Biochemist: Which surface of the target, a GYD domain-containing protein from Hyphomicrobiales, does the binder cover? These are the sequences.

Target: MSKYLITGTTTPEFASAMLSKPQNRFDVAKPFFDQVGVEIIEIFYTSGSAPNMFMICSGDSDAKVEALTNITYATGTYRDLSWSRIYSAQEYKEMFEYGHKIMDGYVSALAASEG

Starting minibinder: QRRFSAEELEEMQEIYAAAVKAALDRLAKLKKDGDDDDGDDNRARRPLTRFKIRRLRDAISRFTDFMDALREELAQ

In silico complex, binder last:
């Protein structure tokens, strides 16, 4: 299972819909995400900045997250919407442990150009 | 070259199809609710209902475009 961060900027149309019928987007989106096999962990909104929506979710397929992101974007409620994998602090350390192990074999573009 | 495997693309196709079905069901319900104002009333649908219908049609069109693009990629 991988963790994902979905990041977006809501549209004025999203705000109008929420003012007209206030809703908890976690509760409303959860059934379809569960049906697809992607668990919503949490949704956060910020005030006064863009992007202003951040969702953390869990799943086993980048393609499923891509499809859910495209479906959400196509409804016209976000000005922009994208996703990335996210890693725990421990997972991130492990990536650097591997990098530490192999780094002496890499020749940077600067080093290659100085020859 | 492909970002996703053929199996993954088929999964995405099924998910888009589910979204289309849900949107079509919602569209039919909005049209039926507009028709429940008694058959003798020749008034146009309420402006808010027409706006919602247009938005659903636009979303269905975009879902269909995604499905067509996937179908072309799968055919390679």
């Amino acid at each position: 299972m991988s963790k994902y961060l979905i990041t977006g900027t809501t549209t004025p149309e999203f705000a109008s819909a929420m003012l007209s019928k206030p809703q908890n987007r976690f509760d409303v989106a959860k059934p379809f995400f569960d049906q697809v096999g992607v668990e919503i962990i949490e949704i956060f909104y910020t005030s006064g900045s863009a992007p202003n929506m951040f969702m953390i979710c869990s799943g086993d397929s980048d393609a499923k997250v891509e499809a859910l992101t495209n479906i959400t974007y196509a409804t016209g409620t976000y000005r922009d919407l994208s996703w990335s994998r996210i890693y725990s602090a421990q997972e991130y350390k492990e990536m650097f442990e591997y990098g530490h192990k192999i780094m002496d074999g890499y020749v940077s573009a600067l080093a290659a150009s100085e020859g | 070259q492909r970002r996703f495997s053929a199996e993954e693309l088929e999964e995405m196709q099924e998910i888009y199809a589910a979204a289309v079905k849900a949107a079509l069901d919602r569209l039919a319900k909005l049209k039926k609710d507009g028709d429940d104002d008694d058959g003798d009333d020749n008034r146009a649908r309420r402006p808010l209902t027409r706006f919602k219908i247009r938005r659903l049609r636009d979303a269905i069109s975009r879902f269909t475009d995604f499905m067509d693009a996937l179908r072309e990629e799968l055919a390679q």

Structural biologist: A mostly helical patch, running from the target's Asp62 to Gly76 and flanked by its Glu13, Phe32 and Val36. Two binder helices lie against it. Every structure and change in binding here is computed, not measured.

Biochemist: The first trial mutates the binder with I15L+Y16H. Ile15 packs against the target's Val36, Lys64 and Ala67, while Tyr16 contacts its Ala67, Asn70 and Ile71, hydrogen-bonding to Asn70. Is predicted binding worse than for the incumbent, our best design so far?

Structural biologist: Yes, far worse, with no reliable pose. Leucine branches differently and histidine is shorter, so either could spoil the central packing.

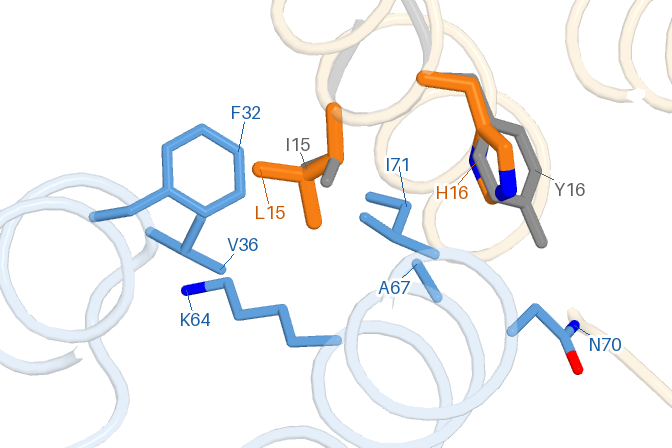
I15L+Y16H overlaid on the earlier pose near the target's Val36, Ala67 and Asn70, with old side chains gray, new ones orange and target residues blue. Here and below, any dashes link polar atoms that lie close in one sampled model; only those that persist from model to model count as bonds in the text.

Biochemist: Y16R+R55E replaces that tyrosine and Arg55, which touches the target's Glu13 and hydrogen-bonds to its Gly76 backbone. Better or worse in the model?

Structural biologist: Much worse, and the placement is uncertain. Plausibly arginine brings charge onto a largely nonpolar patch, while glutamate repels the target's Glu13.

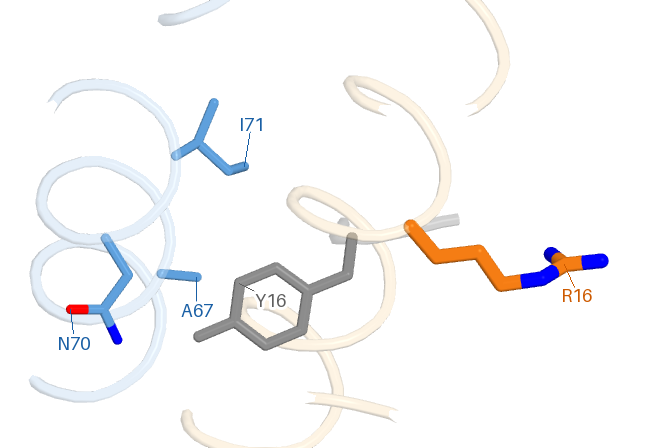
Y16R overlaid on the earlier pose beside the target's Ala67, Asn70 and Ile71.

Biochemist: Verdict on R26E+R62V? Arg26 has no stable contact, and Arg62 packs against the target's Ala74 and hydrogen-bonds to its backbone.

Structural biologist: Predicted to be detrimental, without a dependable pose. Valine is short and a poor helix former, though the charge reversal could also matter.

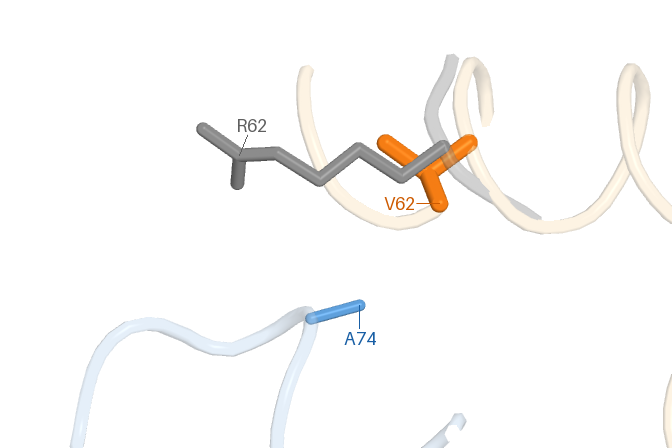
R62V beside the target's Ala74.

Biochemist: F4Y+I15K+A19V+R62F changes Ile15 and Arg62 again, plus Phe4, on the target's Asp62, Ala63 and Glu66, and Ala19, on its Ile71. Is it a predicted improvement?

Structural biologist: No, a long step backward, with no convincing pose. Burying lysine at the binder's position 15 is one suspect among several.

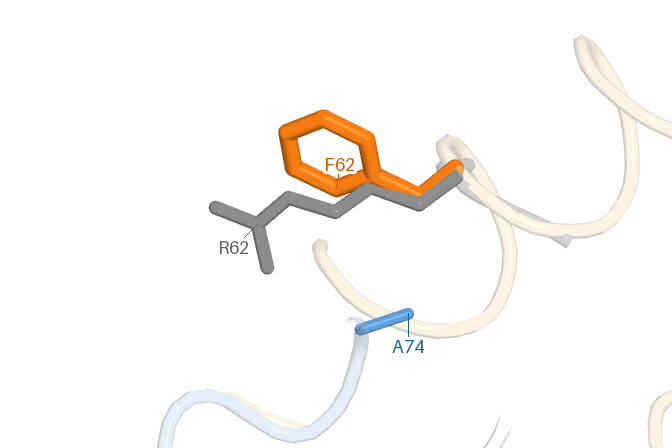
R62F overlaid on the earlier pose beside the target's Ala74.

Biochemist: Suppose we introduce R3A+E11P. Arg3 forms a salt bridge with the target's Glu66, and Glu11 grazes its Ser61 and Lys64. What happens to binding?

Structural biologist: Predicted binding drops sharply, and no pose is trustworthy. Alanine cannot form the bridge, and proline may distort the first helix.

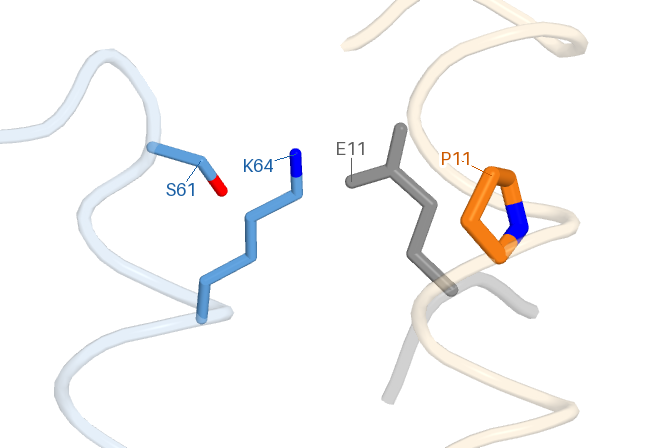
E11P near the target's Ser61 and Lys64.

Biochemist: Ala19 rests on the target's Ile71, and Arg55 reaches its Glu13 and Gly76. Does A19S+R55A make the binder less effective?

Structural biologist: Yes, far less in the prediction, which settles on no clear pose. Serine puts a hydroxyl against a hydrocarbon, and alanine may be too short to replace arginine.

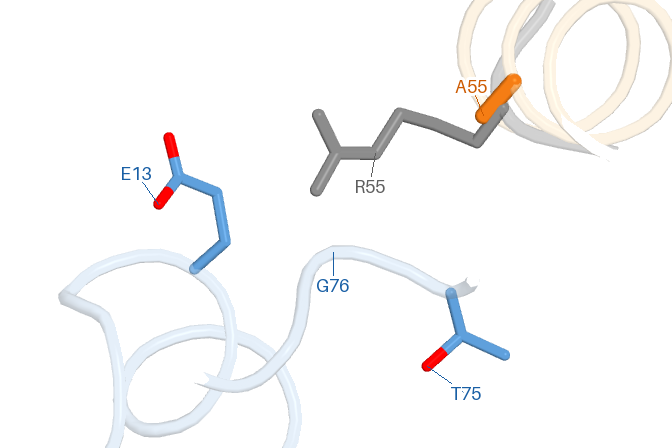
R55A overlaid on the earlier pose near the target's Glu13, Thr75 and Gly76.

Biochemist: Glu8 lies against the target's Ala63, and Phe66 against its Asn70. Is E8D+F66N expected to bind worse than the incumbent?

Structural biologist: Yes, worse, and its pose is doubtful. Losing the aromatic ring may cost packing, but this trial cannot separate the mutations.

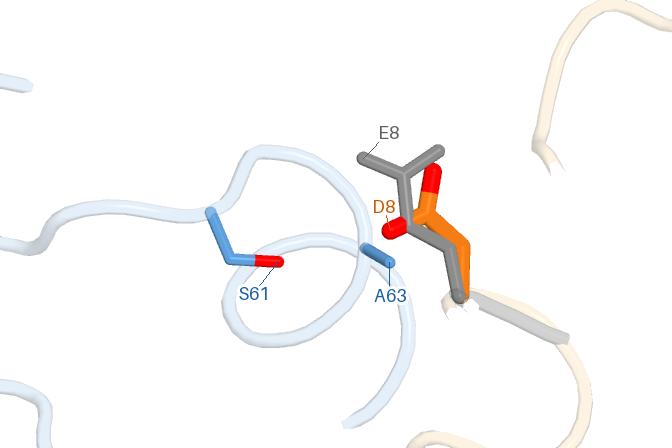
E8D near the target's Ser61 and Ala63.

Biochemist: Better or worse after A19W+R55T+A59Y+F63Y? Besides Ala19 and Arg55, it replaces Ala59, which skims the target's Ala74 and Thr75, and Phe63, which covers its Ile71 and Ala74.

Structural biologist: Far worse, the model suggests, with no credible pose. Large rings in place of alanines may hold the helices off the target.

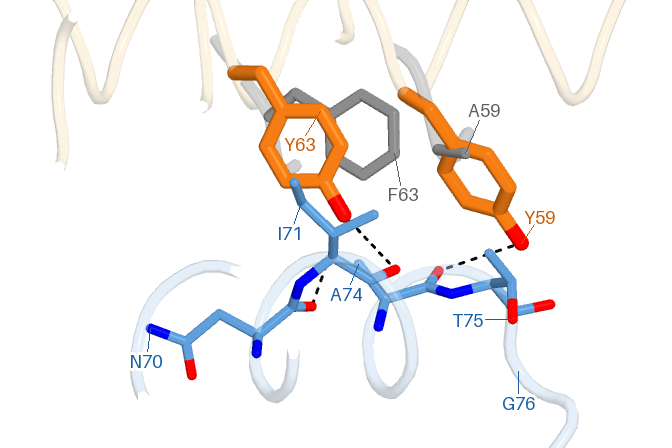
F63Y and A59Y near the target's Ile71, Ala74 and Thr75.

Biochemist: Verdict on A22K+F63Y? Ala22 makes no lasting contact, and Phe63 sits on the target's Ile71 and Ala74.

Structural biologist: Predicted to be beneficial, so this becomes the incumbent. Lys22 reaches the target's Phe32, probably through the hydrocarbon part of its side chain. Tyr63 keeps the ring's packing and hydrogen-bonds to the target's Ile71 backbone. Either may help, and F63Y alone seems unlikely to explain the previous failure.

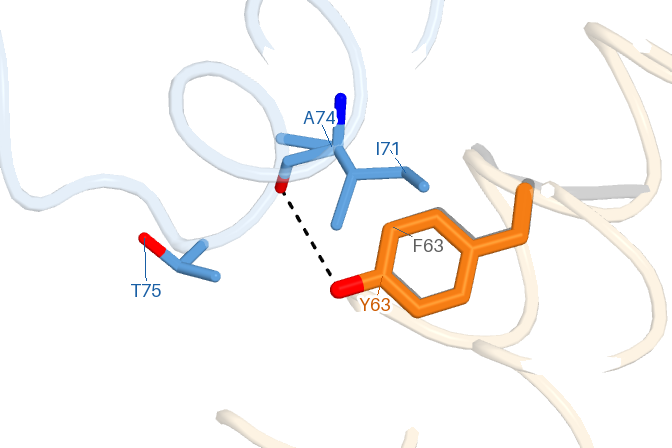
F63Y beside the target's Ile71, Ala74 and Thr75.

Biochemist: Is R3P+E11M+K22R+F66V an improvement? Arg3 pairs with the target's Glu66, and Glu11 now bonds with its Ser61 and Lys64. Lys22 touches its Phe32, and Phe66 its Asn70.

Structural biologist: No, a predicted step backward. Arg22 retains its packing and Met11 still touches the target's Lys64, but both salt bridges go, and Pro3 and Val66 make no regular contact. The binder's Met12 and Tyr16 also lose some packing, suggesting wider loosening.

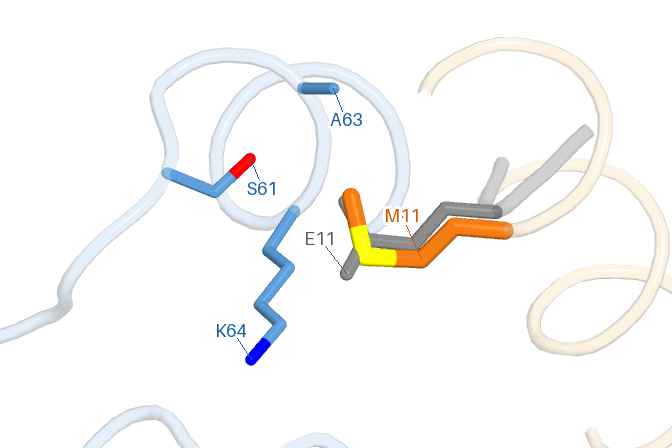
E11M near the target's Ser61, Ala63 and Lys64.

Biochemist: Ala18 touches the target's Phe32, while Phe51 has no stable partner. What happens with A18L+F51L?

Structural biologist: Predicted binding increases, and both mutations stay. Leu18 contacts the target's Phe32 and Gln35, plausibly filling space that alanine leaves empty. Leu51 makes no consistent contact, though an indirect contribution is possible.

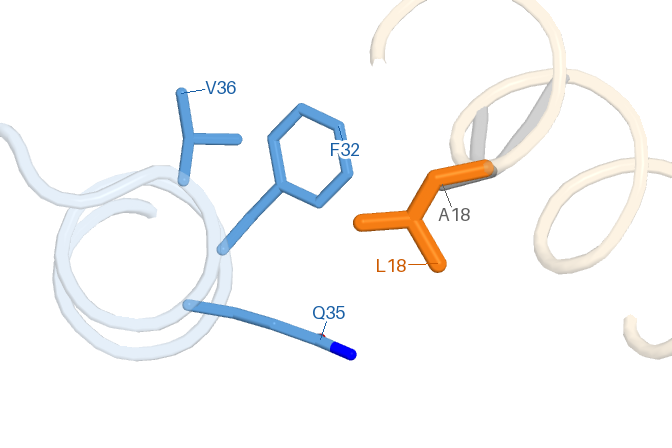
A18L beside the target's Phe32, Gln35 and Val36.

Biochemist: In this incumbent, Arg55 only brushes the target's Glu13, and Thr64 has no firm contact. Does R55L+T64Y make it less effective?

Structural biologist: No, more effective in the model, and both carry forward. Leu55 packs against the target's Glu13, while Tyr64 finds no partner. The binder's Leu51, Ala59 and Phe66 gain packing on the target's Glu13, Thr75 and Ala74, respectively. Perhaps the second helix seats better, with nonpolar bulk mattering more than charge at position 55.

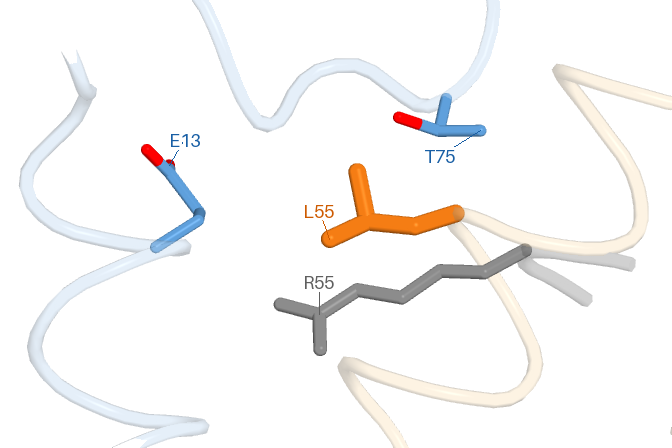
R55L near the target's Glu13 and Thr75.

Biochemist: Is E8D+L48Y+L56T+F66Y worse than the incumbent? Glu8 touches the target's Ala63, Leu48 grazes its Ser16 and Ser20, Leu56 has no steady partner, and Phe66 covers its Asn70 and Ala74.

Structural biologist: No, it is predicted to bind better, and all four stay. Tyr48 packs against both serines, and Tyr66 adds a hydrogen bond to the target's Asn70 backbone while preserving the ring's contacts. Asp8 keeps its contact and Thr56 makes none. The tyrosines look the likeliest contributors, though neither is tested alone.

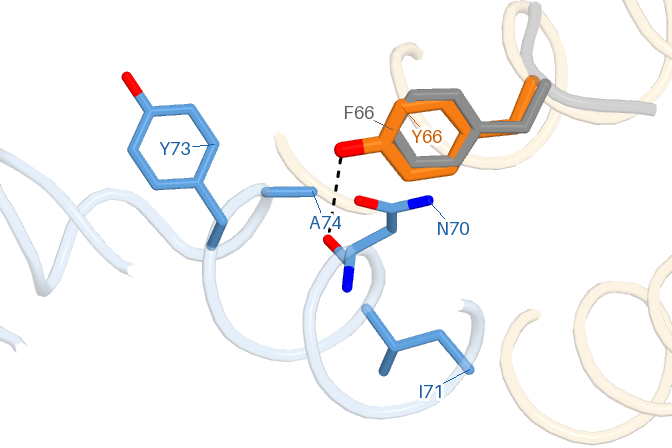
F66Y beside the target's Asn70, Tyr73 and Ala74.

Biochemist: Better or worse after D8M+E11W+A19Y+K22L? Asp8 meets the target's Ala63, Glu11 pairs with its Lys64, and Ala19 meets its Ile71. Lys22 touches its Phe32 and now hydrogen-bonds to its Gln35.

Structural biologist: Much worse, apparently, with no reliable computed pose. The new side chains cannot reproduce those polar links, and tyrosine may crowd position 19. Every replacement of the binder's Ala19 accompanies a large loss, though always alongside other mutations.

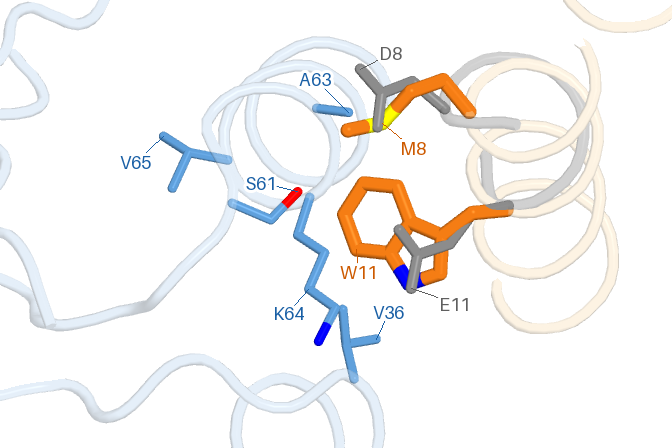
E11W and D8M overlaid on the earlier pose near the target's Ser61, Ala63 and Lys64.

Biochemist: Verdict on L51F+L55Y+A59N+Y63R? Both leucines contact the target's Glu13, Ala59 its Thr75, and Tyr63 its Ile71 and Ala74, with that backbone hydrogen bond.

Structural biologist: Highly detrimental, by prediction. Phe51 loses contact and Arg63 hardly reaches the target. Tyr55 and Asn59 pack against the target's Thr75, Tyr55 also bonding to its backbone, and the binder's Glu11 bonds to the target's Ser61. But the binder's Tyr48 loses some packing, and its Lys52 and Tyr66 lose hydrogen bonds. The new bonds apparently cannot offset a poorly seated second helix.

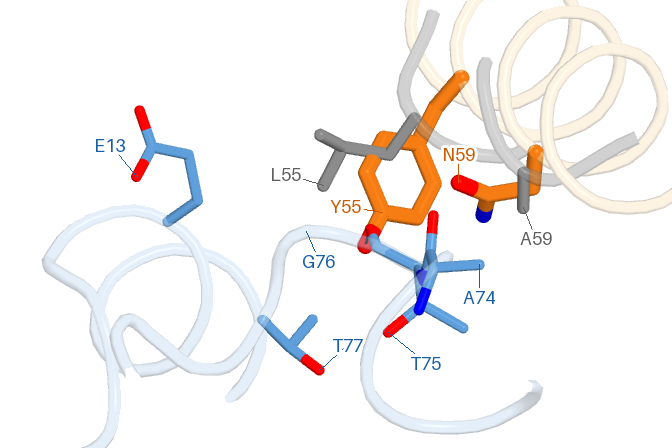
L55Y and A59N near the target's Glu13, Ala74 and Thr75.

Biochemist: Arg2 has no regular contact, and Glu11 packs and pairs with the target's Lys64. Is R2N+E11P an improvement?

Structural biologist: No, a step backward in the model. Neither new residue holds a contact, and the binder's Lys22 loses its bond to the target's Gln35. As before, proline may disturb the helix, besides removing a salt bridge here.

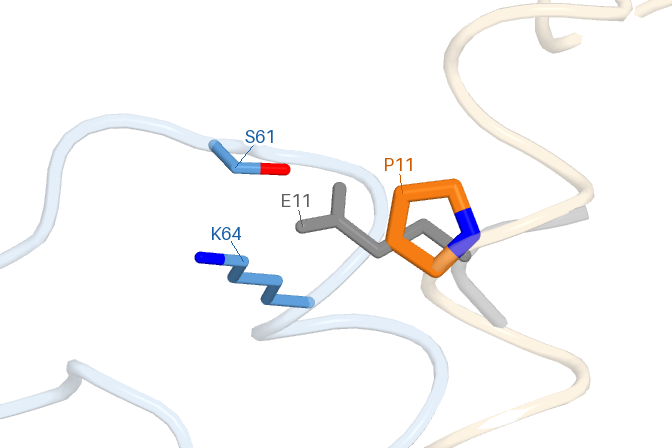
E11P beside the target's Ser61 and Lys64.

Biochemist: What happens with R2K+R62Q? Arg2 is unengaged, and Arg62 still packs against the target's Ala74 and bonds to its backbone.

Structural biologist: Predicted binding stays about level, so the incumbent stands. Lys2 is unengaged too, and Gln62 keeps the packing without the hydrogen bond. That bond seems dispensable here, so its loss alone may not explain the valine and phenylalanine results.

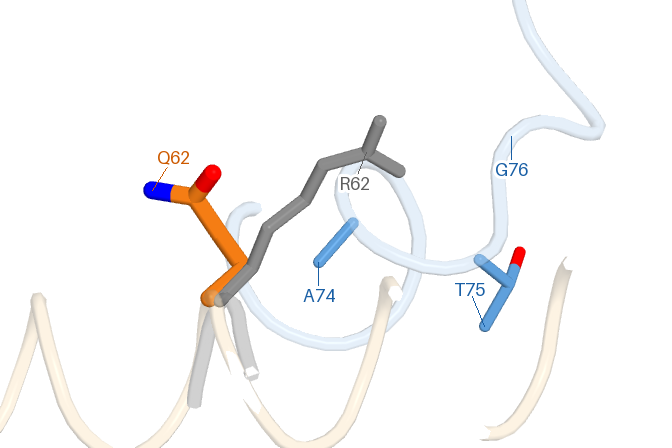
R62Q near the target's Ala74, Thr75 and Gly76.

Biochemist: Neither Lys31 nor Glu73 of the binder steadily touches the target. Does K31Q+E73Q make it less effective?

Structural biologist: No, it is modelled as about equally effective, and the incumbent remains. Neither glutamine makes contact, so these charges probably matter little to the interface.

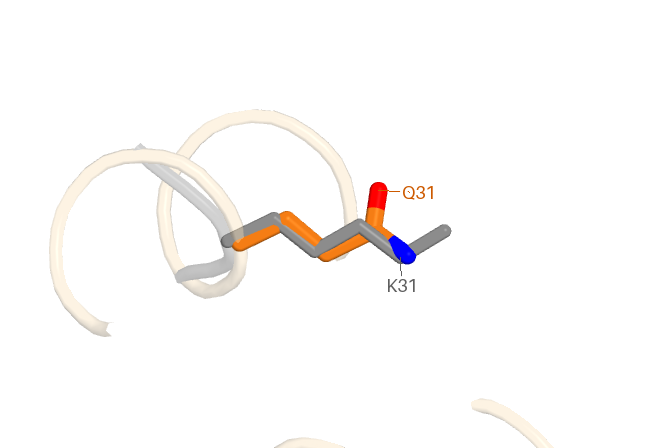
K31Q, with no target residue close enough to draw.

Biochemist: Is L18H+L51M+L55M+A59N worse than the incumbent? Leu18 contacts the target's Phe32 and Gln35, Leu51 and Leu55 its Glu13, and Ala59 its Thr75.

Structural biologist: Yes, predicted binding is weaker. His18 keeps only the target's Phe32, and the binder's Lys22 loses its bond to the target's Gln35. Met51 merely skims the surface, while Met55 retains its packing. Asn59 adds packing and a backbone hydrogen bond at the target's Ala74, which apparently cannot repay the lost leucine contacts.

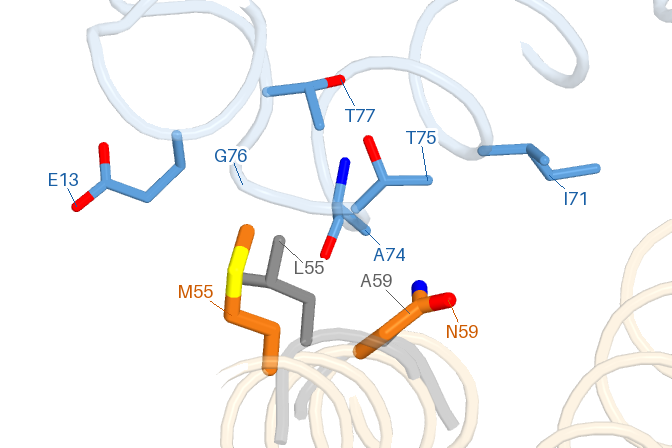
A59N and L55M near the target's Glu13, Ala74 and Thr75.

Biochemist: Which design is best overall?

Structural biologist: The one combining A22K+F63Y, A18L+F51L, R55L+T64Y and E8D+L48Y+L56T+F66Y. It is predicted to bind far better than the start, with a confidently modelled interface.

Final sequence: QRRFSAEDLEEMQEIYALAVKKALDRLAKLKKDGDDDDGDDNRARRPYTRLKIRLTRDAISRYYDYMDALREELAQ

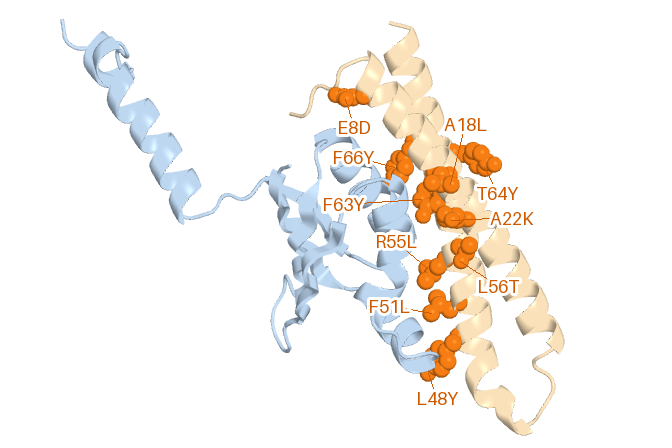
The final complex, with the target pale blue, the binder pale orange and side chains that differ from the start as orange spheres.

Biochemist: So what does this target want from a binder?

Structural biologist: The predictions favor a largely nonpolar center, with the binder's Phe4, Met12, Ile15, Tyr16 and small Ala19 along the target helix from Asp62 to Ile71. Beside it, they favor the binder's Leu18 and Lys22 against the target's Phe32 and Gln35, and an acid at binder position 11 facing the target's Lys64.

On the binder's second helix, they favor leucines at 51 and 55 against the target's Glu13, Tyr48 and Lys52 near its Ser20, and alanine at 59. Tyrosines at 63 and 66 both pack and hydrogen-bond to the target's backbone, while position 62 accepts arginine or glutamine.

They disfavor proline at binder position 11, charge at 15 or 16, bulk at 19, losing the rings at 63 or 66, and trading packing for an isolated hydrogen bond. Because mutations always come in groups, each single-position preference remains an inference.